Target, the bacterial replicative helicase loader DnaC: MRKQNTMTRLAGFPVVKTLDEFNYDFAKGVKRSQVEELAGLGFVERHENVVLVGPSGVGKTHLAMALGYKATQAGIKTRFTTAADLMLALTTAHTQNNLKAVMHRAIKAYRLLIIDEIGYLPMNREQANLFFQVIAALYERSSLIVTSNLPFGQWDTTFAQDTTLTAALLDRLLHHAHIVPIAGESYRLKHQRQAGMMRGSDVAEMG

Starting design, a 76-residue minibinder: MFEEIYKEYKKKFSGKDRDLLEEAYETFYMSLSSSSKKSLLRVLKILGRVVLKKVSPKNKELIKDFFRELKKEVEK

Predicted starting complex, target first:
Amino acid sequence: MRKQNTMTRLAGFPVVKTLDEFNYDFAKGVKRSQVEELAGLGFVERHENVVLVGPSGVGKTHLAMALGYKATQAGIKTRFTTAADLMLALTTAHTQNNLKAVMHRAIKAYRLLIIDEIGYLPMNREQANLFFQVIAALYERSSLIVTSNLPFGQWDTTFAQDTTLTAALLDRLLHHAHIVPIAGESYRLKHQRQAGMMRGSDVAEMG
Amino acid sequence: MFEEIYKEYKKKFSGKDRDLLEEAYETFYMSLSSSSKKSLLRVLKILGRVVLKKVSPKNKELIKDFFRELKKEVEK
Repeated sequence: MRKQNTMTRLAGFPVVKTLDEFNYDFAKGVKRSQVEELAGLGFVERHENVVLVGPSGVGKTHLAMALGYKATQAGIKTRFTTAADLMLALTTAHTQNNLKAVMHRAIKAYRLLIIDEIGYLPMNREQANLFFQVIAALYERSSLIVTSNLPFGQWDTTFAQDTTLTAALLDRLLHHAHIVPIAGESYRLKHQRQAGMMRGSDVAEMG
Repeated sequence: MFEEIYKEYKKKFSGKDRDLLEEAYETFYMSLSSSSKKSLLRVLKILGRVVLKKVSPKNKELIKDFFRELKKEVEK
């Protein structure tokens, strides 16, 4: 109990979120059965990744933090960071010739690493290469949870328009992964119905 | 087109295999309006690999057919 509470504090969550608080009515398209499977934390034991994709504000970060919180309560050494904060830390470490130590301490030390908001800010080529090194370092050794508001077809826009690097990164990230699309079929159906209704009246139905 | 392919194949699966199909299609659908043809084909290749690692052996050929149909539709 005391060890698990320390792990939660050291994980770096901006706020503690639980799965009990997760609003399935708000996060349309998320399957409860998939979340319940992930909540068993078997993916951590198998060194599998979780990739949450969907529009901003649909519950991706809540679900990522809730799974991370559950992992800390199960005694799993976990770390939360944003992609931006991670890149700042790695870029600083690289310029200080301290990358190996920072990779060991900040990345390899954790059984579960949560990287929030991939795609929010674009990376230059050096940052993209450093990010790939994170993915490669954890490949089949630890688990990642990542969130992104970008569809996979647009991830190259985050990684310096380098389609080769992006393909290699996605191949590593998704090799052993659970993909969780949020705002999926119900969002799609809502958009289709609103588009049909909008043939007669556009503005009020777009919100 | 894409939606009709998805709906026809969705009927052929149940349980976890149906869930895998739905997750893959929703993920692909998110890329449709904003990605080049080349990027969409890459996404389908990656999603196909992910699903084939998890789908029941009895449904592997059907999953390959599904992704093949989606690829044909992208190439139009």

Every binding verdict here is computed from a predicted structure, and nothing is measured.

The first trial, E23Q/M30D, is predicted to be strongly unfavorable for binding DnaC. The binder's Met30 lies against target Val53, Gly54, Pro151 and Pro181, whereas Asp30 reaches only Pro151, and the binder shifts. Gln23 keeps the hydrogen bond that Glu23 makes to target Gln34. A short, charged side chain on a nonpolar patch is the likelier problem, though the swaps are not tested separately. The starting design remains the parent, the best design so far and the basis of the next trial.

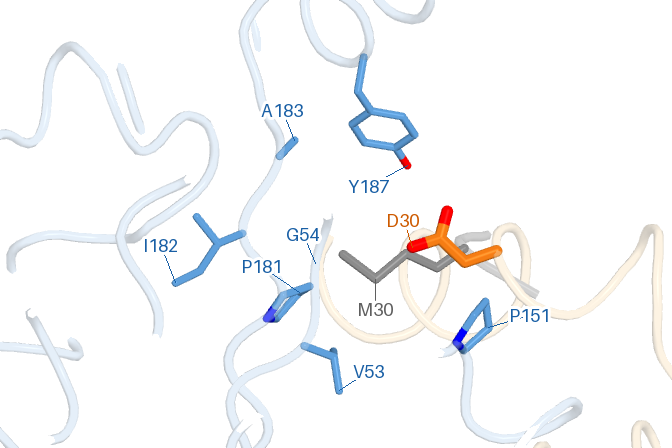
M30D beside target Val53, Gly54, Pro151 and Pro181, with the old side chain gray, the new one orange and target residues blue. Only one of the repeated predictions is pictured each time, with dashes for its possible hydrogen bonds; the text follows the consensus of the predictions, so the two can differ.

The takeaway for M30I/S34A is that predicted binding deteriorates sharply. In the parent, Met30 covers the nonpolar patch and Ser34 hydrogen-bonds to target Gln154. The variant cannot be placed reliably on the target, so its contacts are unknown. Branched isoleucine lacks methionine's flexible reach and alanine lacks serine's hydroxyl, and either could matter.

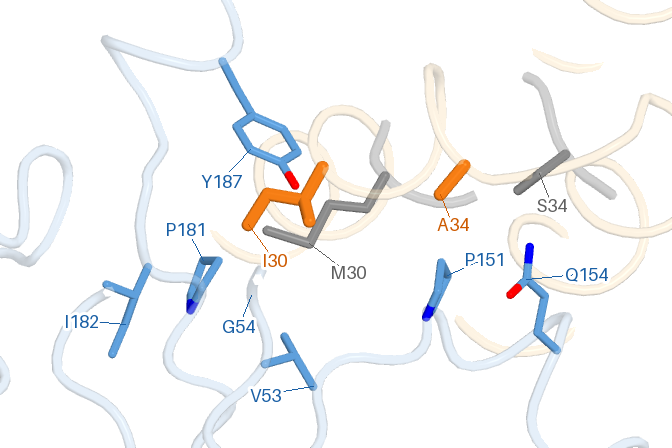
M30I/S34A with target Val53, Pro151, Gln154 and Pro181.

Calculations indicate that E3W/I46L is roughly neutral toward complex formation. The binder's Glu3 has no lasting contact, while Trp3 rests against target Tyr187, Arg188 and His191. Leu46 retains isoleucine's contacts with target Leu170 and Leu174 and also meets Asp171. The added contacts bring no clear benefit, and neither swap is kept.

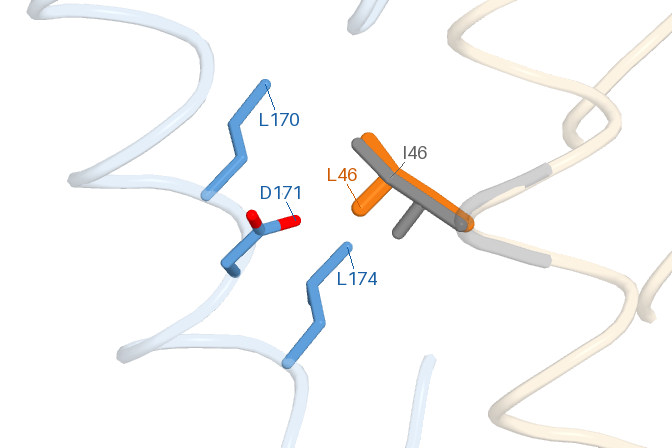
I46L with target Leu170, Asp171 and Leu174.

For S35D, the computed binding verdict is unfavorable. Ser35, in the loop between the binder's second and third helices, sits against target Gly153, and Asp35 has no stable partner. A carboxylate is costly to strip of water, which may make it less suited than a small neutral residue to this close approach.

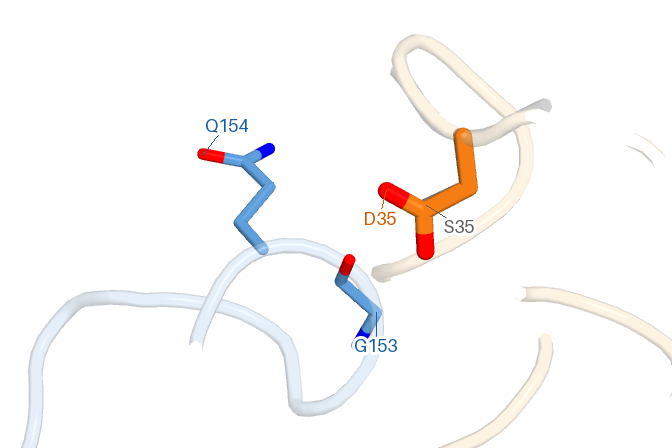
S35D near target Gly153 and Gln154.

The expected effect of L47F is that binding gets much weaker. Leu47, on the binder's third helix, only grazes target Ile179. Phe47 presses against both target Phe152 and Ile179, but the binder's Val50 loses its own contact with Ile179. The ring may crowd a surface that neighboring side chains already cover, even though its nonpolar chemistry matches.

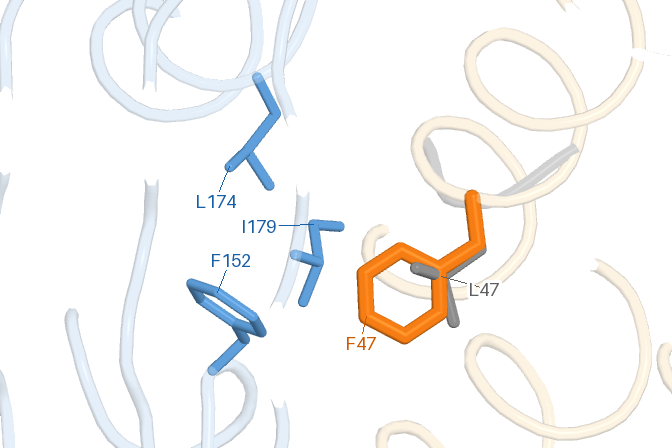
L47F with target Phe152, Leu174 and Ile179.

S31D is predicted to strengthen binding to the target. Ser31, on the binder's second helix, hydrogen-bonds to the backbone of target Gly153. Asp31 bonds to the backbone of both Phe152 and Gly153 and touches Pro151. A carboxylate can accept hydrogen bonds from consecutive backbone NH groups, which plausibly outweighs the packing lost by binder Ser34 and Ser35. This variant becomes the parent.

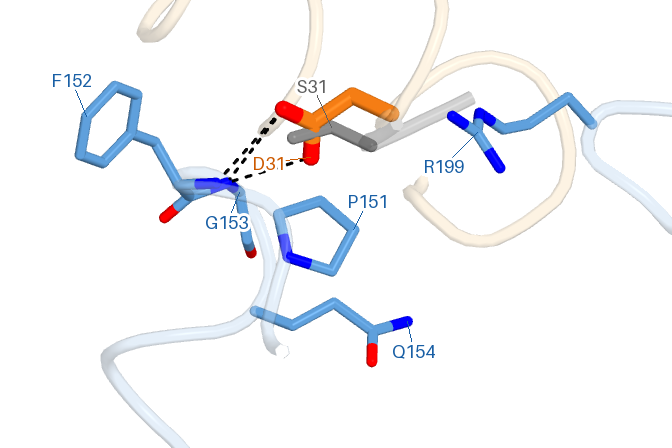
S31D with target Pro151, Phe152, Gly153 and Gln154.

D31E/K76R is modelled as strongly unfavorable for binding. Binder position 76 has no lasting target contact with either side chain. Glu31 keeps aspartate's backbone hydrogen bonds, but the binder moves, separating its Met30 from target Pro151 and its Val50 from target Leu174. Glutamate's extra methylene may preserve the bonds at the expense of the surrounding fit, although the pair does not isolate this.

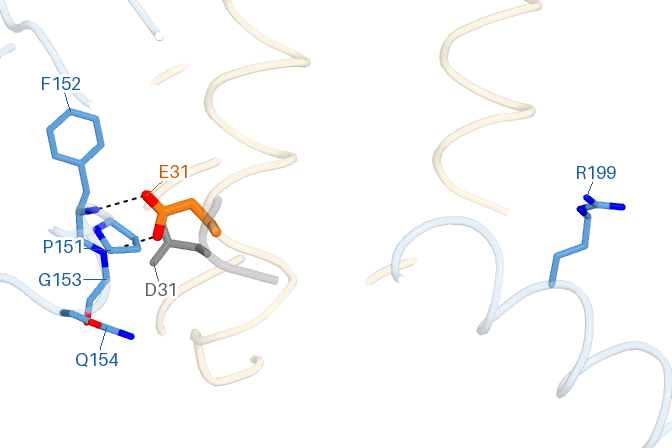
D31E with target Pro151, Phe152 and Gly153.

The takeaway for E3V/E26R is that computed binding holds about steady. Neither Glu3 nor Val3 engages the target consistently. The binder's Glu26 touches target Pro181 and forms a salt bridge with Arg188. In a shifted pose, Arg26 gives up that bridge, hydrogen-bonds to the backbone of target Lys28 and meets Gly29, Pro181 and Glu205. The new contacts may offset the lost ones, and the parent stays.

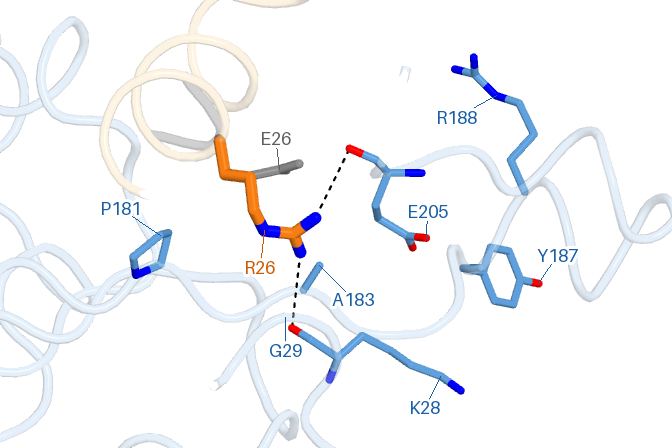
E26R with target Lys28, Gly29, Pro181, Arg188 and Glu205.

Calculations indicate that E26I is about neutral toward complex formation. The binder again moves and loses its salt bridge to target Arg188, while Ile26 lies against target Pro181 and Tyr187. Acidic, basic and nonpolar residues here all reach Pro181, suggesting that the charge is dispensable. The swap is not carried forward.

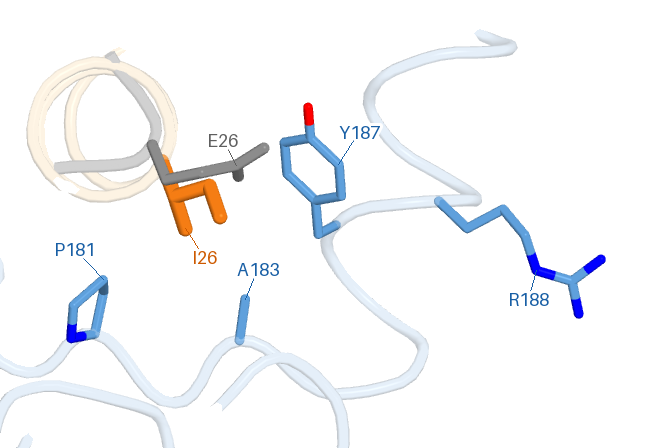
E26I with target Pro181, Tyr187 and Arg188.

For D19N, the predicted binding verdict is neutral. The binder's Asp19 forms a salt bridge with target Lys31, and the similarly sized Asn19 stays against that lysine without the charge pairing. Ion pairs open to water often contribute little, which may be the case here. The parent keeps Asp19.

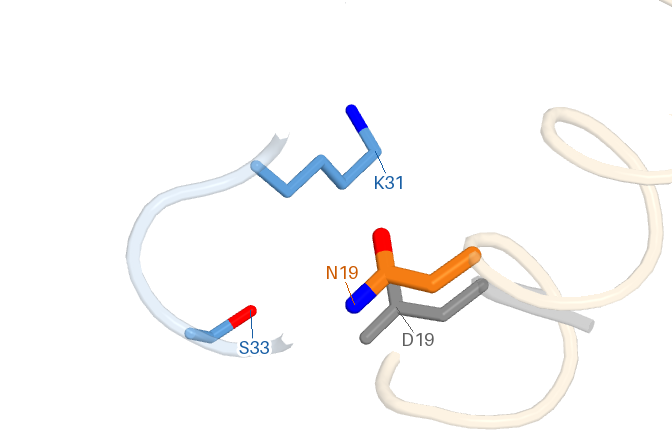
D19N with target Lys31 and Ser33.

The expected effect of T27L is much weaker binding. Thr27, on the binder's second helix, nestles against target Phe152 and Ile179. Leu27 also reaches Pro181, but the binder settles differently: its Asp19 and Glu22 lose their packing against target Lys31, and its Glu23 leaves Pro181. The larger side chain seems to wedge the helix out of place, and new contacts with target Tyr187 do not compensate.

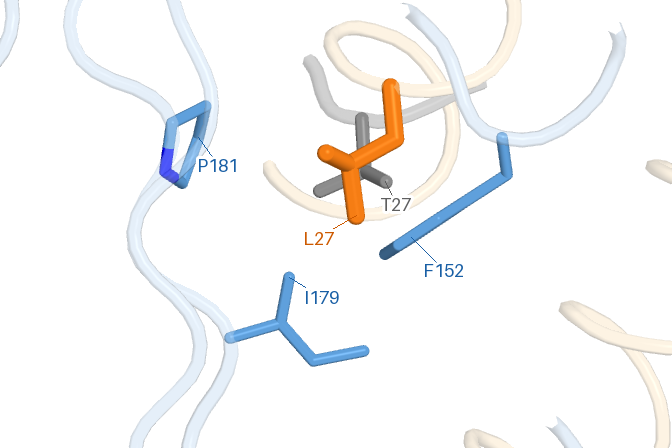
T27L with target Phe152, Ile179 and Pro181.

I46L/K54Q strengthens modelled binding to the target. On the binder's third helix, Leu46 meets target Leu170 and Leu174 just as isoleucine does, and Gln54 preserves lysine's hydrogen bond to the backbone of target Ala177. These contacts do not explain the gain. I46L also appears in the neutral E3W/I46L trial, but neither swap is tested alone, so the credit belongs to the pair. Both enter the parent.

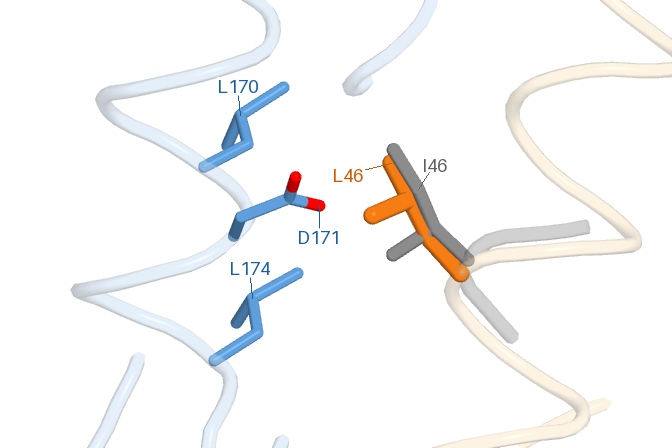
I46L beside target Leu170, Asp171 and Leu174.

E23N is computed to be favorable for binding DnaC. Like Glu23, the binder's Asn23 hydrogen-bonds to target Gln34 and touches Pro181, and it adds a hydrogen bond to the backbone of target Ile179. An amide can donate as well as accept, so asparagine probably satisfies a backbone group that glutamate cannot. Elsewhere, binder Glu3 gains a hydrogen bond to target Gln192, and binder Tyr25 meets target Arg188. The swap joins the parent.

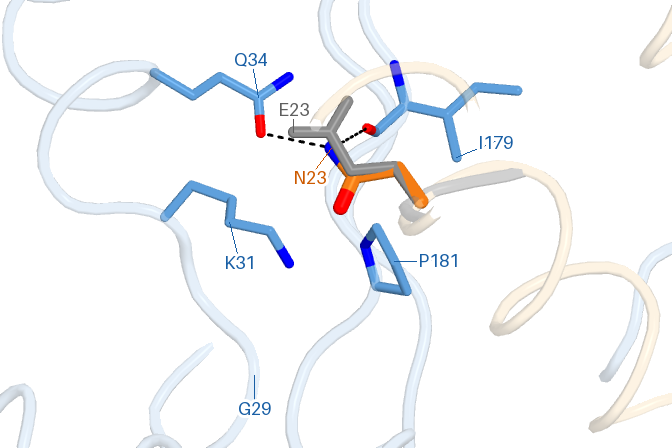
E23N with target Gln34, Ile179 and Pro181, the old binder laid onto the new pose.

The takeaway for L47V is that predicted binding holds steady. Both side chains only brush target Ile179, and a hydrogen bond to target Gln154 passes from binder Ser34 to Ser35. Taken with L47F, this suggests that the position tolerates a smaller residue far better than a bulky ring. The parent keeps Leu47.

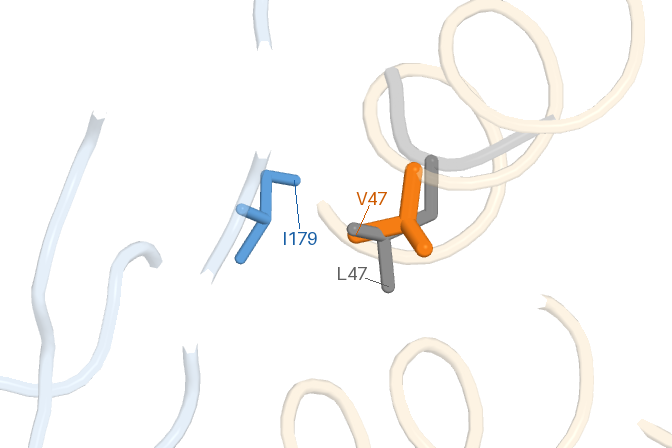
L47V with target Ile179.

Calculations indicate that T27I/V43L disfavors complex formation. Ile27 adds target Val53 and Pro181 to threonine's contacts, and Leu43, like valine, rests on target Phe152. Meanwhile, binder Glu3 loses its links to target Arg188 and Gln192, and binder Tyr25 leaves Arg188. Extra bulk around Phe152 may disturb the fit, in line with T27L, but either swap could be responsible.

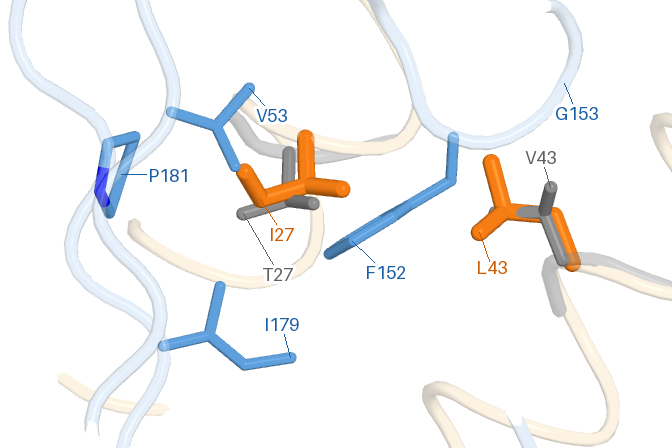
T27I/V43L with target Val53, Phe152, Ile179 and Pro181.

For K7F, the modelled binding verdict is neutral. Neither side chain at this site on the binder's first helix holds a contact with the target. The salt bridge from binder Glu3 to target Arg188 disappears at no evident cost, and the parent is unchanged.

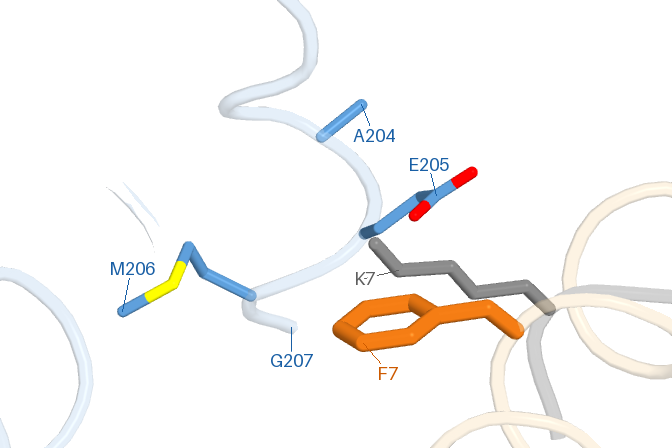
K7F with target Ala204, Glu205, Met206 and Gly207.

The expected effect of N23F is that binding gets far weaker. Phenylalanine's side chain cannot reproduce the hydrogen bonds from Asn23 to target Gln34 and Ile179, and it needs much more room. No dependable arrangement of the complex emerges, so both explanations remain inferences. The parent keeps Asn23.

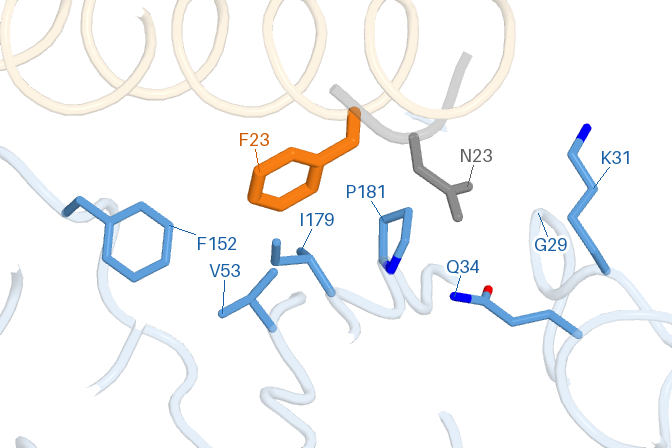
N23F with target Lys31, Gln34, Ile179 and Pro181.

The best design overall carries E23N/S31D/I46L/K54Q, has a confidently modelled interface and is predicted to bind far better than the start: MFEEIYKEYKKKFSGKDRDLLENAYETFYMDLSSSSKKSLLRVLKLLGRVVLKQVSPKNKELIKDFFRELKKEVEK

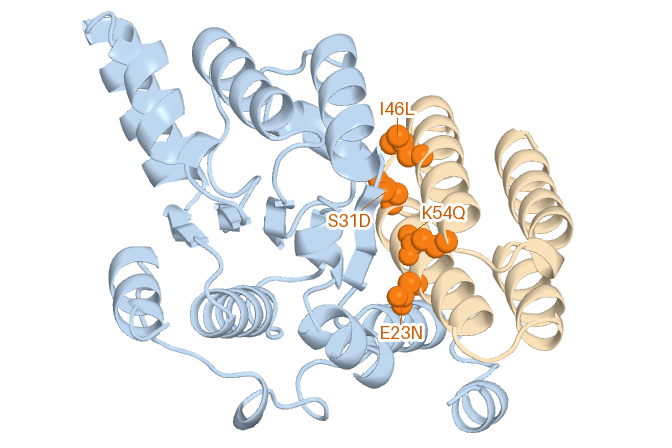
The final complex, with the target pale blue, the binder pale orange and side chains that differ from the start as orange spheres.

The predictions favor a binder that offers short polar side chains to DnaC's backbone: Asp31 for target Phe152 and Gly153, and Asn23 for target Ile179 as well as nearby Gln34. Around these, they favor closely fitted packing, with Met30 on the target's Val53, Gly54, Pro151 and Pro181 patch, and compact Thr27 and Val43 against target Phe152. On the third helix, Leu46 and Gln54 are favored as a pair, the first on target Leu170 and Leu174 and the second at the Ala177 backbone. Binder Arg49, Val50 and Lys53 meet target Asp171, Leu174 and His175 respectively, but are never varied.

Charge looks negotiable at binder positions 19 and 26. The predictions argue against phenylalanine at 23 or 47, leucine at 27 and aspartate at 35. Less certainly, because the evidence comes from paired swaps, they also argue against aspartate or isoleucine at 30, glutamate at 31, and enlarging 27 and 43 together. A larger side chain often touches more of this target without improving predicted binding, so an added contact is worth checking against what its neighbors lose.